A minibinder against a Nocardia pyridoxamine 5'-phosphate oxidase domain protein

The surface covered by the binder consisted of a glutamate-rich helix, an exposed strand edge and a second helix bearing alanines and basic residues. It belonged to a pyridoxamine 5'-phosphate oxidase N-terminal domain-containing protein from Nocardia, and the binder was a minibinder of 89 residues. All structures and binding outcomes described here were predicted by computer, and none was measured.

The target sequence: MWSPATVPNVRERELLEEYIAGAGLMQLSTVCADGTPVVCTVWYVPSFAPDRMLFISRQDRVHSRNIRRNPAVAGAVLADPPTELGLTGRGVSFTGRAAELPGTGIDAKKRAFAARWPRSTGVLGAMPDCASRMYEIAVERWVLFDEENFRESPRREIAGQ

The starting binder: MTDEEITAILEEVGAKPTDPEDGSWVAEFRLPRGTLTLKLRKRGDKLVAWATYKEEGGDLPVAPIKAVEIENADDLRRLIELAKAPYES

In silico complex, binder last:
């Protein structure tokens, strides 16, 4: 029971933004050279319209190497996992394309990340003279899952903006 | 909180609120180096708030604070202060 991506309902879009802005960790899936999907957990900062997910990682991590080879990614954020089977759940998943950003010329993005995650200030300031880089995911499609607000049709597809 | 209380607080702090549309608000704060946009949404009996900030000349409006539930007027004022603080100077 799902629909193709269409013009977002105002309430769907607001819930999506609320849930993504309300978390801090995402599960991020990338694809290895042999086609094997792998998952990592990273802290993120979102942007909306345009829809982006920013994160920091070392260039030599498996997911960083995967992104350099194949920018296709998927991810998920749980807004409020239910405590028992049968209770309503809320979460967001997405697909998109990730890129490693250069270690210079991104001061506005560095500032935004540090405002959200102050402990990142040291690694951000050390770029490009360290092994870490910022990554930016251009979100192409979201899936909002929300049994609380959309009980009859809880899976809502939303185009990336 | 009532719709009137929410709107009054947003006006008190110098925001440019839009009229509530079915329990939602968008308000902008012009700051020295960019614009902070605050969004509020009623969820049942609760109010949830989050914000994005776009630097002047920048291309991304990013969310510098976590979305939070607001229980009362003091919570809303405190959230607004916290969201603006990194960008006021």
């Amino acid at each position: 029971m799902w629909s193709p991506a269409t013009v977002p309902n105002v309430r769907e879009r607001e819930l999506l933004e609320e849930y993504i802005a309300g978390a801090g960790l995402m599960q991020l899936s990338t694809v290895c050279a042999d086609g094997t999907p792998v998952v990592c957990t990273v802290w993120y900062v979102p942007s909306f319209a345009p829809d982006r997910m920013l994160f920091i990682s070392r260039q030599d991590r498996v997911h960083s190497r995967n992104i350099r080879r194949n920018p296709a990614v998927a991810g998920a954020v749980l807004a409020d996992p239910p405590t028992e089977l049968g209770l309503t759940g809320r979460g967001v998943s997405f697909t998109g394309r990730a890129a490693e950003l250069p270690g210079t010329g991104i001061d506005a993005k560095k500032r935004a990340f540090a405002a959200r995650w102050p402990r990142s200030t040291g690694v951000l300031g050390a770029m490009p003279d360290c092994a870490s880089r910022m990554y930016e995911i251009a979100v192409e499609r979201w899936v909002l899952f929300d049994e609380e607000n959309f009980r009859e049709s809880p899976r809502r597809e939303i185009a990336g903006q | 909180m009532t719709d009137e209380e929410i709107t009054a607080i947003l006006e008190e702090v110098g925001a440019k609120p839009t009229d509530p549309e079915d329990g939602s608000w968008v308000a902008e704060f012009r700051l020295p180096r960019g614009t902070l946009t605050l969004k509020l949404r009623k969820r049942g009996d609760k109010l949830v708030a989050w914000a994005t900030y776009k630097e002047e000349g920048g291309d991304l409006p990013v969310a510098p604070i976590k979305a939070v539930e607001i229980e009362n007027a003091d919570d809303l004022r405190r959230l607004i202060e916290l969201a603006k603080a990194p960008y006021e100077s």

At the start, the binder's sheet lay against the acidic helix. Its Lys39, Arg41 and Arg43 formed salt bridges with target glutamates, and its Trp50 rested on Glu14, Glu17, Glu18 and Ala21. Binder residues 61 to 63 paired with the target strand from Pro46 to Phe48, while binder Val62 and Glu55 reached the second helix. Each trial made one replacement in the best design so far, called the incumbent.

In trial 1, introducing L60V into the binder lowered its predicted affinity. Leu60, in the loop before the pairing strand, had reached the target's Ser47, Pro50, Arg52 and Lys109, whereas valine touched only Pro50. Valine is shorter and branches nearer the backbone, so it probably could not span the space between the target's strand and helix. The starting design remained the incumbent.

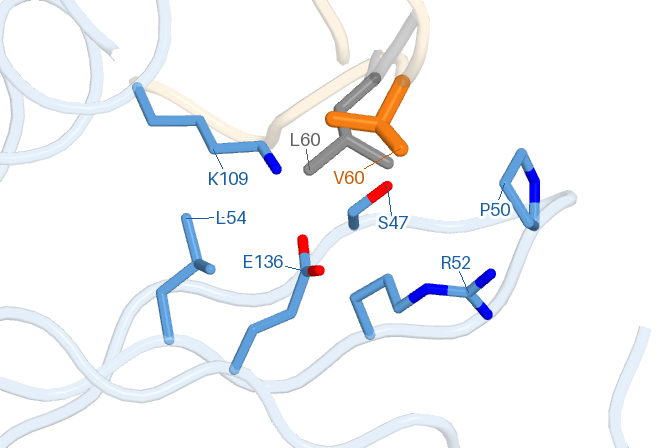
L60V beside target Ser47, Pro50, Arg52 and Lys109, with the old side chain gray, the new one orange and target residues blue. Dashes in these pictures mark polar contacts in a single prediction; the description keeps to bonds found in a majority of the models.

In trial 2, grafting K39R onto the incumbent left its modelled grip about the same. Lysine and arginine at this sheet position each formed a salt bridge with the target's Glu17. Either long, positive side chain seemed able to serve that carboxylate, and Lys39 stayed.

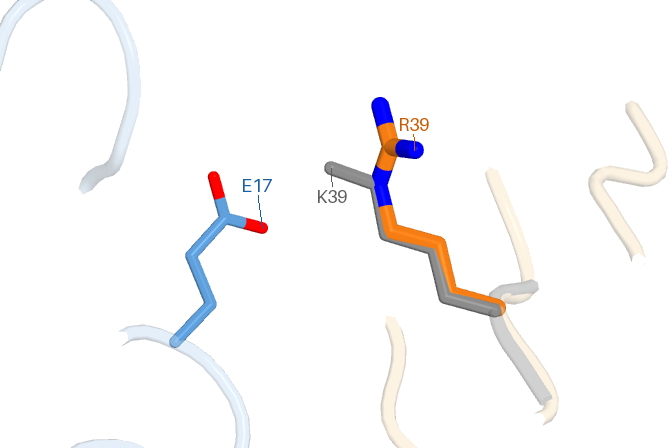
K39R beside target Glu17.

In trial 3, with D22R in place, the binder was predicted to bind far better. Asp22, in a loop, had made no steady contact, while arginine lay against the target's Arg11. Elsewhere, binder Arg43 traded its salt bridge with Glu18 for one with Glu148, and binder Pro86 met the target's Ala115.

Like charges ordinarily repel, so the new arginine pairing was not an obvious benefit. Arginines can stack their flat ends, however, and exchanging a negative charge for a positive one may have suited the nearby acidic helix. Both explanations are inferences. D22R was carried forward.

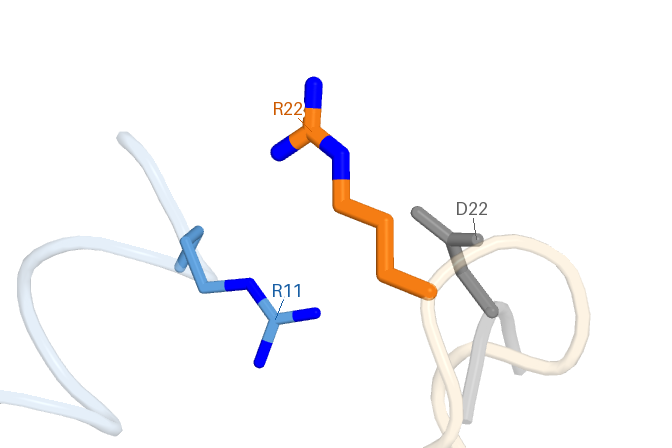
D22R beside target Arg11.

In trial 4, introducing A63L sharply reduced the computed affinity. Ala63, in the pairing strand, had nestled against the target's Pro46, with its backbone hydrogen-bonded to Pro46 and Arg116. Leucine touched the target's Ser47 and Ala112 instead and lost those bonds, and the backbone link between binder Pro61 and target Phe48 also disappeared. The larger side chain probably pried the strands apart, and it was rejected.

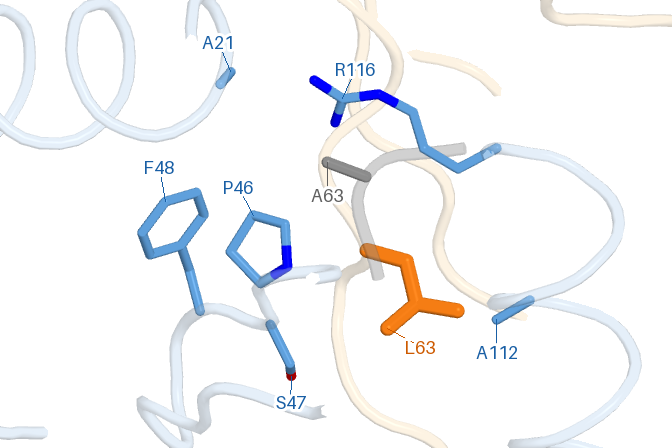
A63L among target Pro46, Ser47, Phe48, Ala112 and Arg116.

In trial 5, grafting on D59Y greatly loosened the predicted grip. Asp59 had only grazed the target's Pro50, and tyrosine found no steady partner. Binder Leu60 lost touch with Ser47, and binder Ala63 lost its bond to Arg116. The contacts at position 59 itself did not explain so large a decline, though aspartate often stabilizes turns and may have shaped this loop. Asp59 was retained.

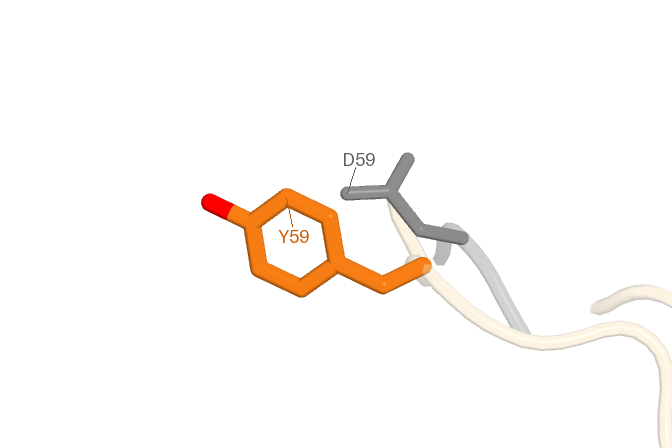
D59Y, with no target residue near enough to be drawn.

In trial 6, the binder carrying P86T was expected to bind far worse. Both proline and threonine touched the target's Ala115 from near the binder's C terminus. Farther away, backbone bonds from binder Pro61 to Phe48 and from binder Ala63 to Arg116 were lost. Proline restricts the backbone, and that stiffness may have helped position the binder as a whole. The replacement was dropped.

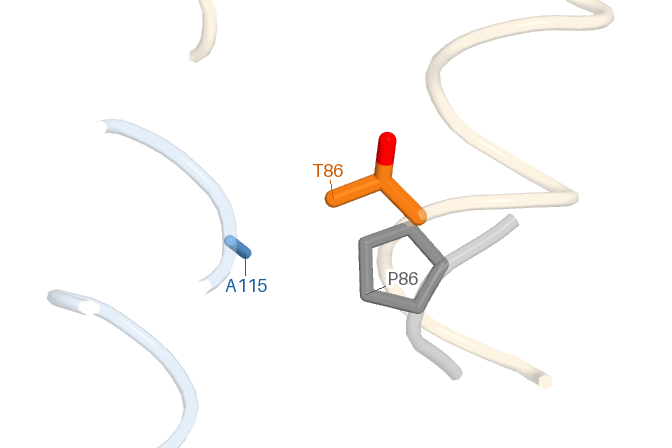
P86T beside target Ala115.

In trial 7, introducing Y87D weakened predicted binding. Tyr87 had also rested on the target's Ala115, but aspartate made no steady contact. The binder's backbone bonds to Ser47 and Arg116 went too, as did the salt bridge from its Arg43 to Glu148. A short, charged side chain was probably a poor cover for alanine's methyl group, even on a helix with basic residues. Tyr87 stayed.

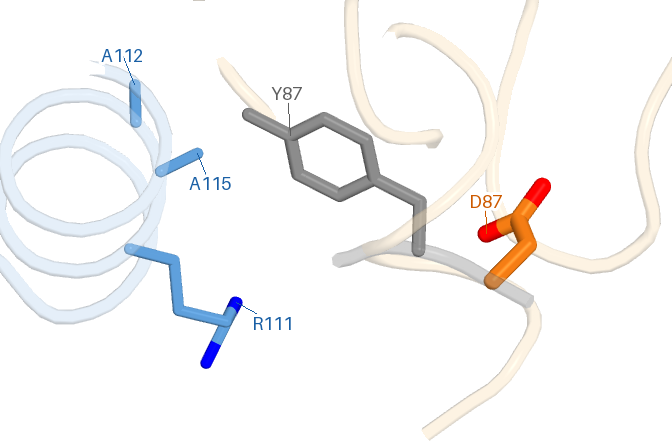
Y87D near target Arg111, Ala112 and Ala115.

In trial 8, grafting P61S onto the incumbent improved its modelled grip. Serine preserved the backbone hydrogen bonds that Pro61 had made with the target's Ser47 and Phe48, while giving up a contact with Ala49. No added contact accounted for the gain. Proline often fits poorly in a strand, so removing its ring may have let the pairing relax. The incumbent now carried D22R/P61S.

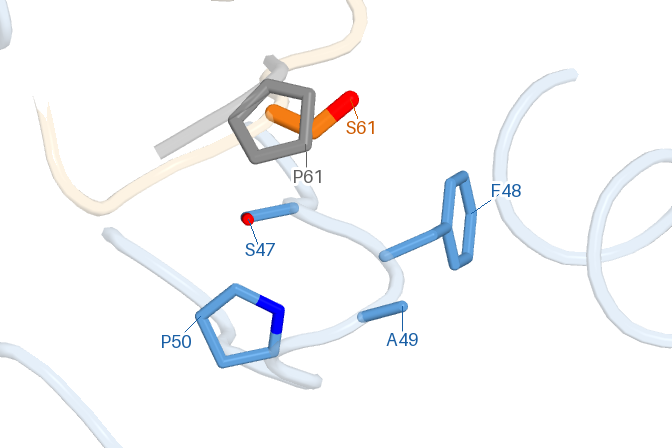
P61S along target Ser47, Phe48, Ala49 and Pro50.

In trial 9, with K66Y in place, the binder was computed to bind far worse. Lys66, in the loop after the pairing strand, had lain against the target's Ala23 and Trp117. Tyrosine left both and leaned on the target's Arg116. A slender, positive side chain can lie along a tryptophan ring, and the stiffer, neutral tyrosine apparently could not take over that role. Lysine was kept.

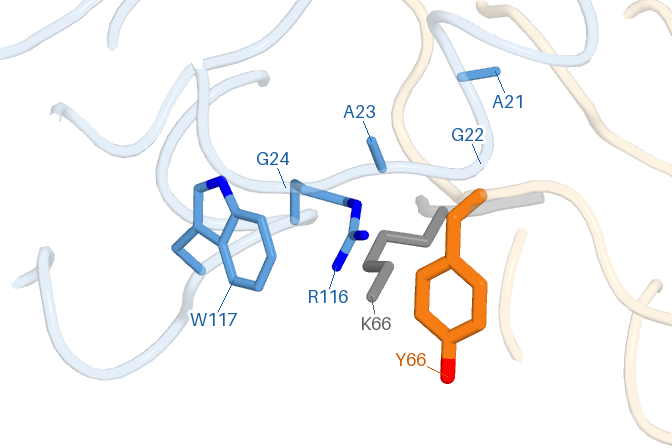
K66Y near target Gly22, Ala23, Arg116 and Trp117.

In trial 10, introducing S61M left the predicted affinity much as it was. Methionine made the same backbone bonds to the target's Ser47 and Phe48, and its longer side chain added no contact of its own. Since such different residues performed alike, the earlier gain probably came from removing proline more than from anything particular to serine. Ser61 remained.

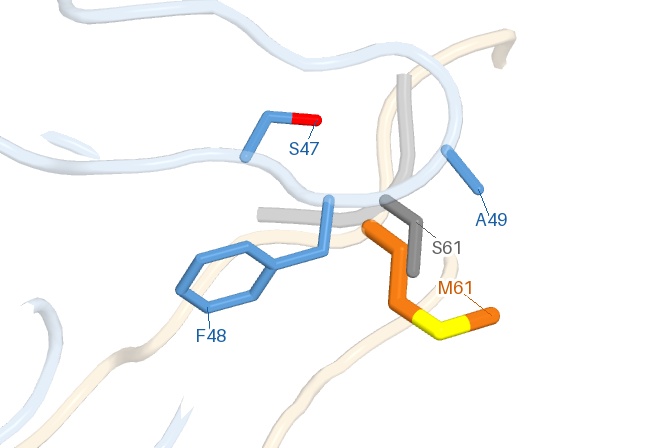
S61M along target Ser47, Phe48 and Ala49.

In trial 11, grafting on I65A tightened the computed grip. This loop residue hydrogen-bonded to the target's Arg116 through its backbone both before and after the change. Elsewhere, binder Arg41 settled against Glu14 and binder Tyr87 against Ala115. Isoleucine's bulk had supplied no steady contact, and trimming it may have let the surrounding surfaces seat better. I65A joined the incumbent.

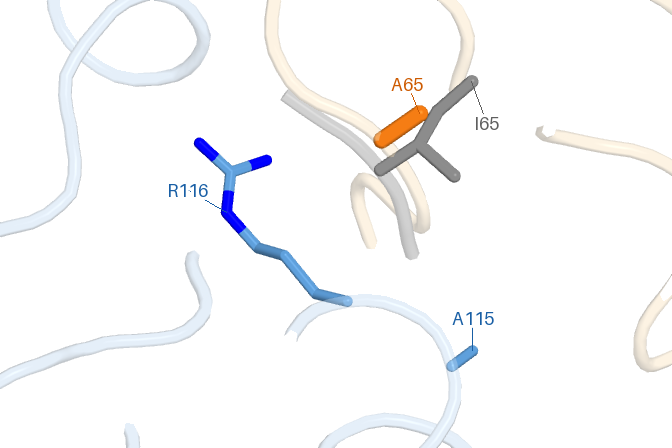
I65A near target Ala115 and Arg116.

In trial 12, the binder with A63S was predicted to bind about equally well. Serine kept alanine's contacts with the target's Pro46 and Arg116, and its hydroxyl added a hydrogen bond to Arg116. Binder Ala65, however, lost its own bond to that arginine, which may have cancelled the benefit. Set beside the leucine result, this suggested that small size mattered more than polarity here. Ala63 stayed.

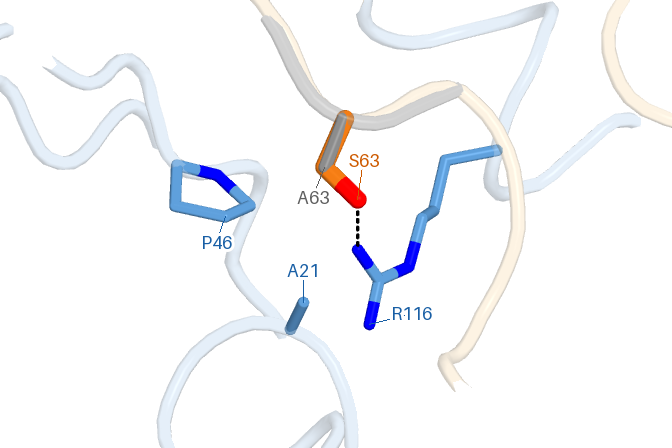
A63S near target Ala21, Pro46 and Arg116.

In trial 13, introducing K66R made little difference to the modelled affinity. Arginine held the contact with the target's Trp117, though not the one with Ala23. Unlike tyrosine, it shared lysine's charge and flexibility, which supported the idea that a long cation suited the tryptophan ring. The incumbent kept Lys66.

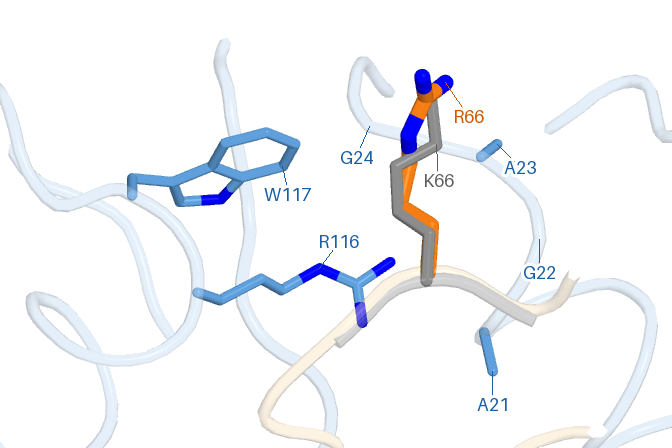
K66R near target Gly22, Ala23, Arg116 and Trp117.

In trial 14, grafting on L60F loosened the predicted grip. Phenylalanine touched the target's Ser47 and Lys109, just as leucine did in this incumbent. However, binder Ala65 lost its bond to Arg116, and binder Trp50 lost contact with Glu17. The broad ring may have nudged the binder out of place. With valine also having fared worse, leucine seemed the best fit of the shapes tried, and it stayed.

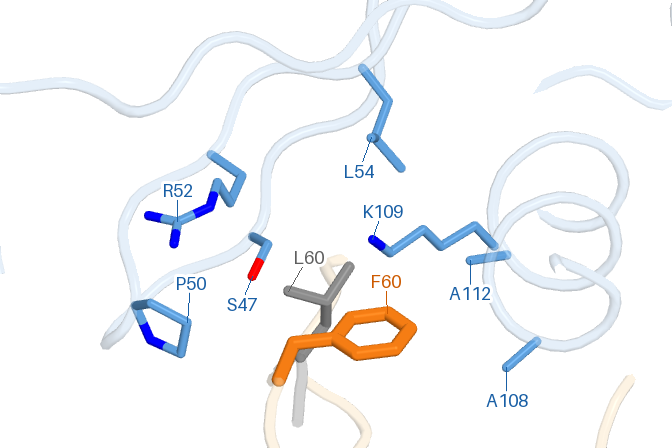
L60F among target Ser47, Pro50, Arg52, Lys109 and Ala112.

In trial 15, with V48M in place, binding was expected to be about the same. Valine and methionine each lay against the target's Glu18 from the binder's sheet, and no other contact changed. The extra length apparently found nothing more to cover, so Val48 was retained.

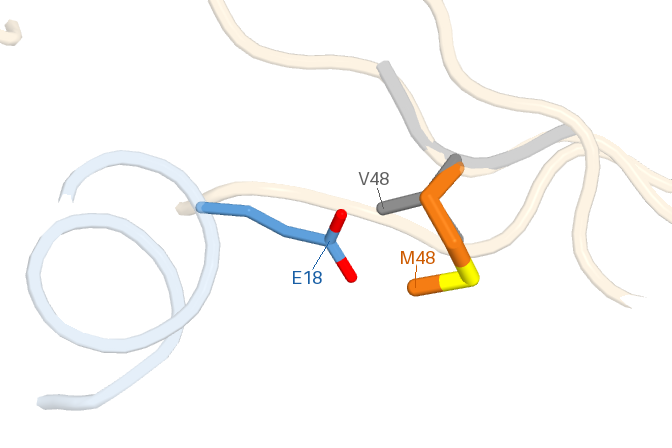
V48M beside target Glu18.

In trial 16, introducing W50A caused a large fall in predicted affinity. Tryptophan had spread across the target's Glu14, Glu17, Glu18 and Ala21, whereas alanine reached none of them. Binder Arg41 and Thr52 also lost their packing against Glu14 and Phe48, respectively. Glutamates have nonpolar carbons beneath their charged tips, so even an acidic helix can offer a bed for a large ring. Removing the ring probably left a hollow, and Trp50 was kept.

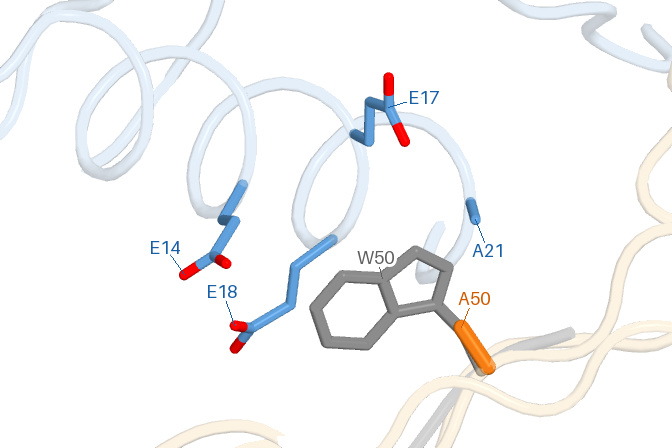
W50A facing target Glu14, Glu17, Glu18 and Ala21.

In trial 17, grafting on A67L weakened the modelled grip. Leucine kept the backbone bond to the target's Ala21, but its side chain met Glu18 and Gly22 in place of alanine's snug contact with Ala21. Binder Arg43 switched to Glu18, giving up its salt bridges with Asp80 and Glu148, and binder Lys66 left Ala23. The added bulk probably disturbed these neighbors, and the replacement was rejected.

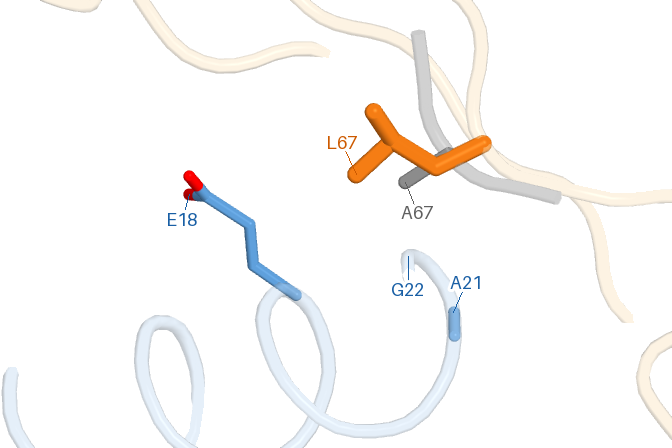
A67L near target Glu18, Ala21 and Gly22.

The best design overall was the incumbent carrying D22R/P61S/I65A. It was predicted to bind far better than the starting binder, and its interface was modelled with confidence.

Its sequence: MTDEEITAILEEVGAKPTDPERGSWVAEFRLPRGTLTLKLRKRGDKLVAWATYKEEGGDLSVAPAKAVEIENADDLRRLIELAKAPYES

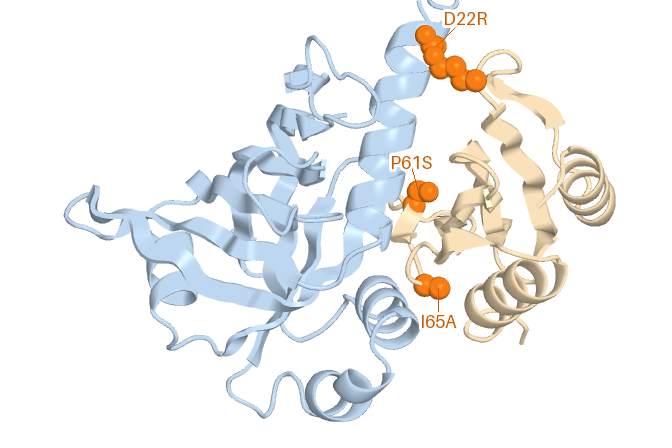
The final complex, with the target pale blue, the binder pale orange and side chains differing from the start shown as orange spheres.

Against this target's acidic helix, the predictions favored a broad aromatic residue at binder position 50, surrounded by positive side chains. Arginine at 22 gave the largest gain, and lysine or arginine served at 39. Arg41 and Arg43 supplied further salt bridges, although neither was varied. Along the target's strand edge, the predictions favored intact backbone pairing, with serine or methionine over proline at binder position 61, small alanine or serine at 63, and leucine at 60.

Beyond the strand, they favored alanine at binder positions 65 and 67 and a long cation at 66 against the target's Trp117, with binder Pro86 and Tyr87 covering Ala115. The changes to avoid were added bulk at 63 or 67, aromatic rings at 59, 60 or 66, shortening Leu60, and giving up Trp50, Pro86 or Tyr87. Many of those setbacks came with lost backbone bonds to the target's strand or Arg116, so the predictions favored side chains that left those bonds undisturbed.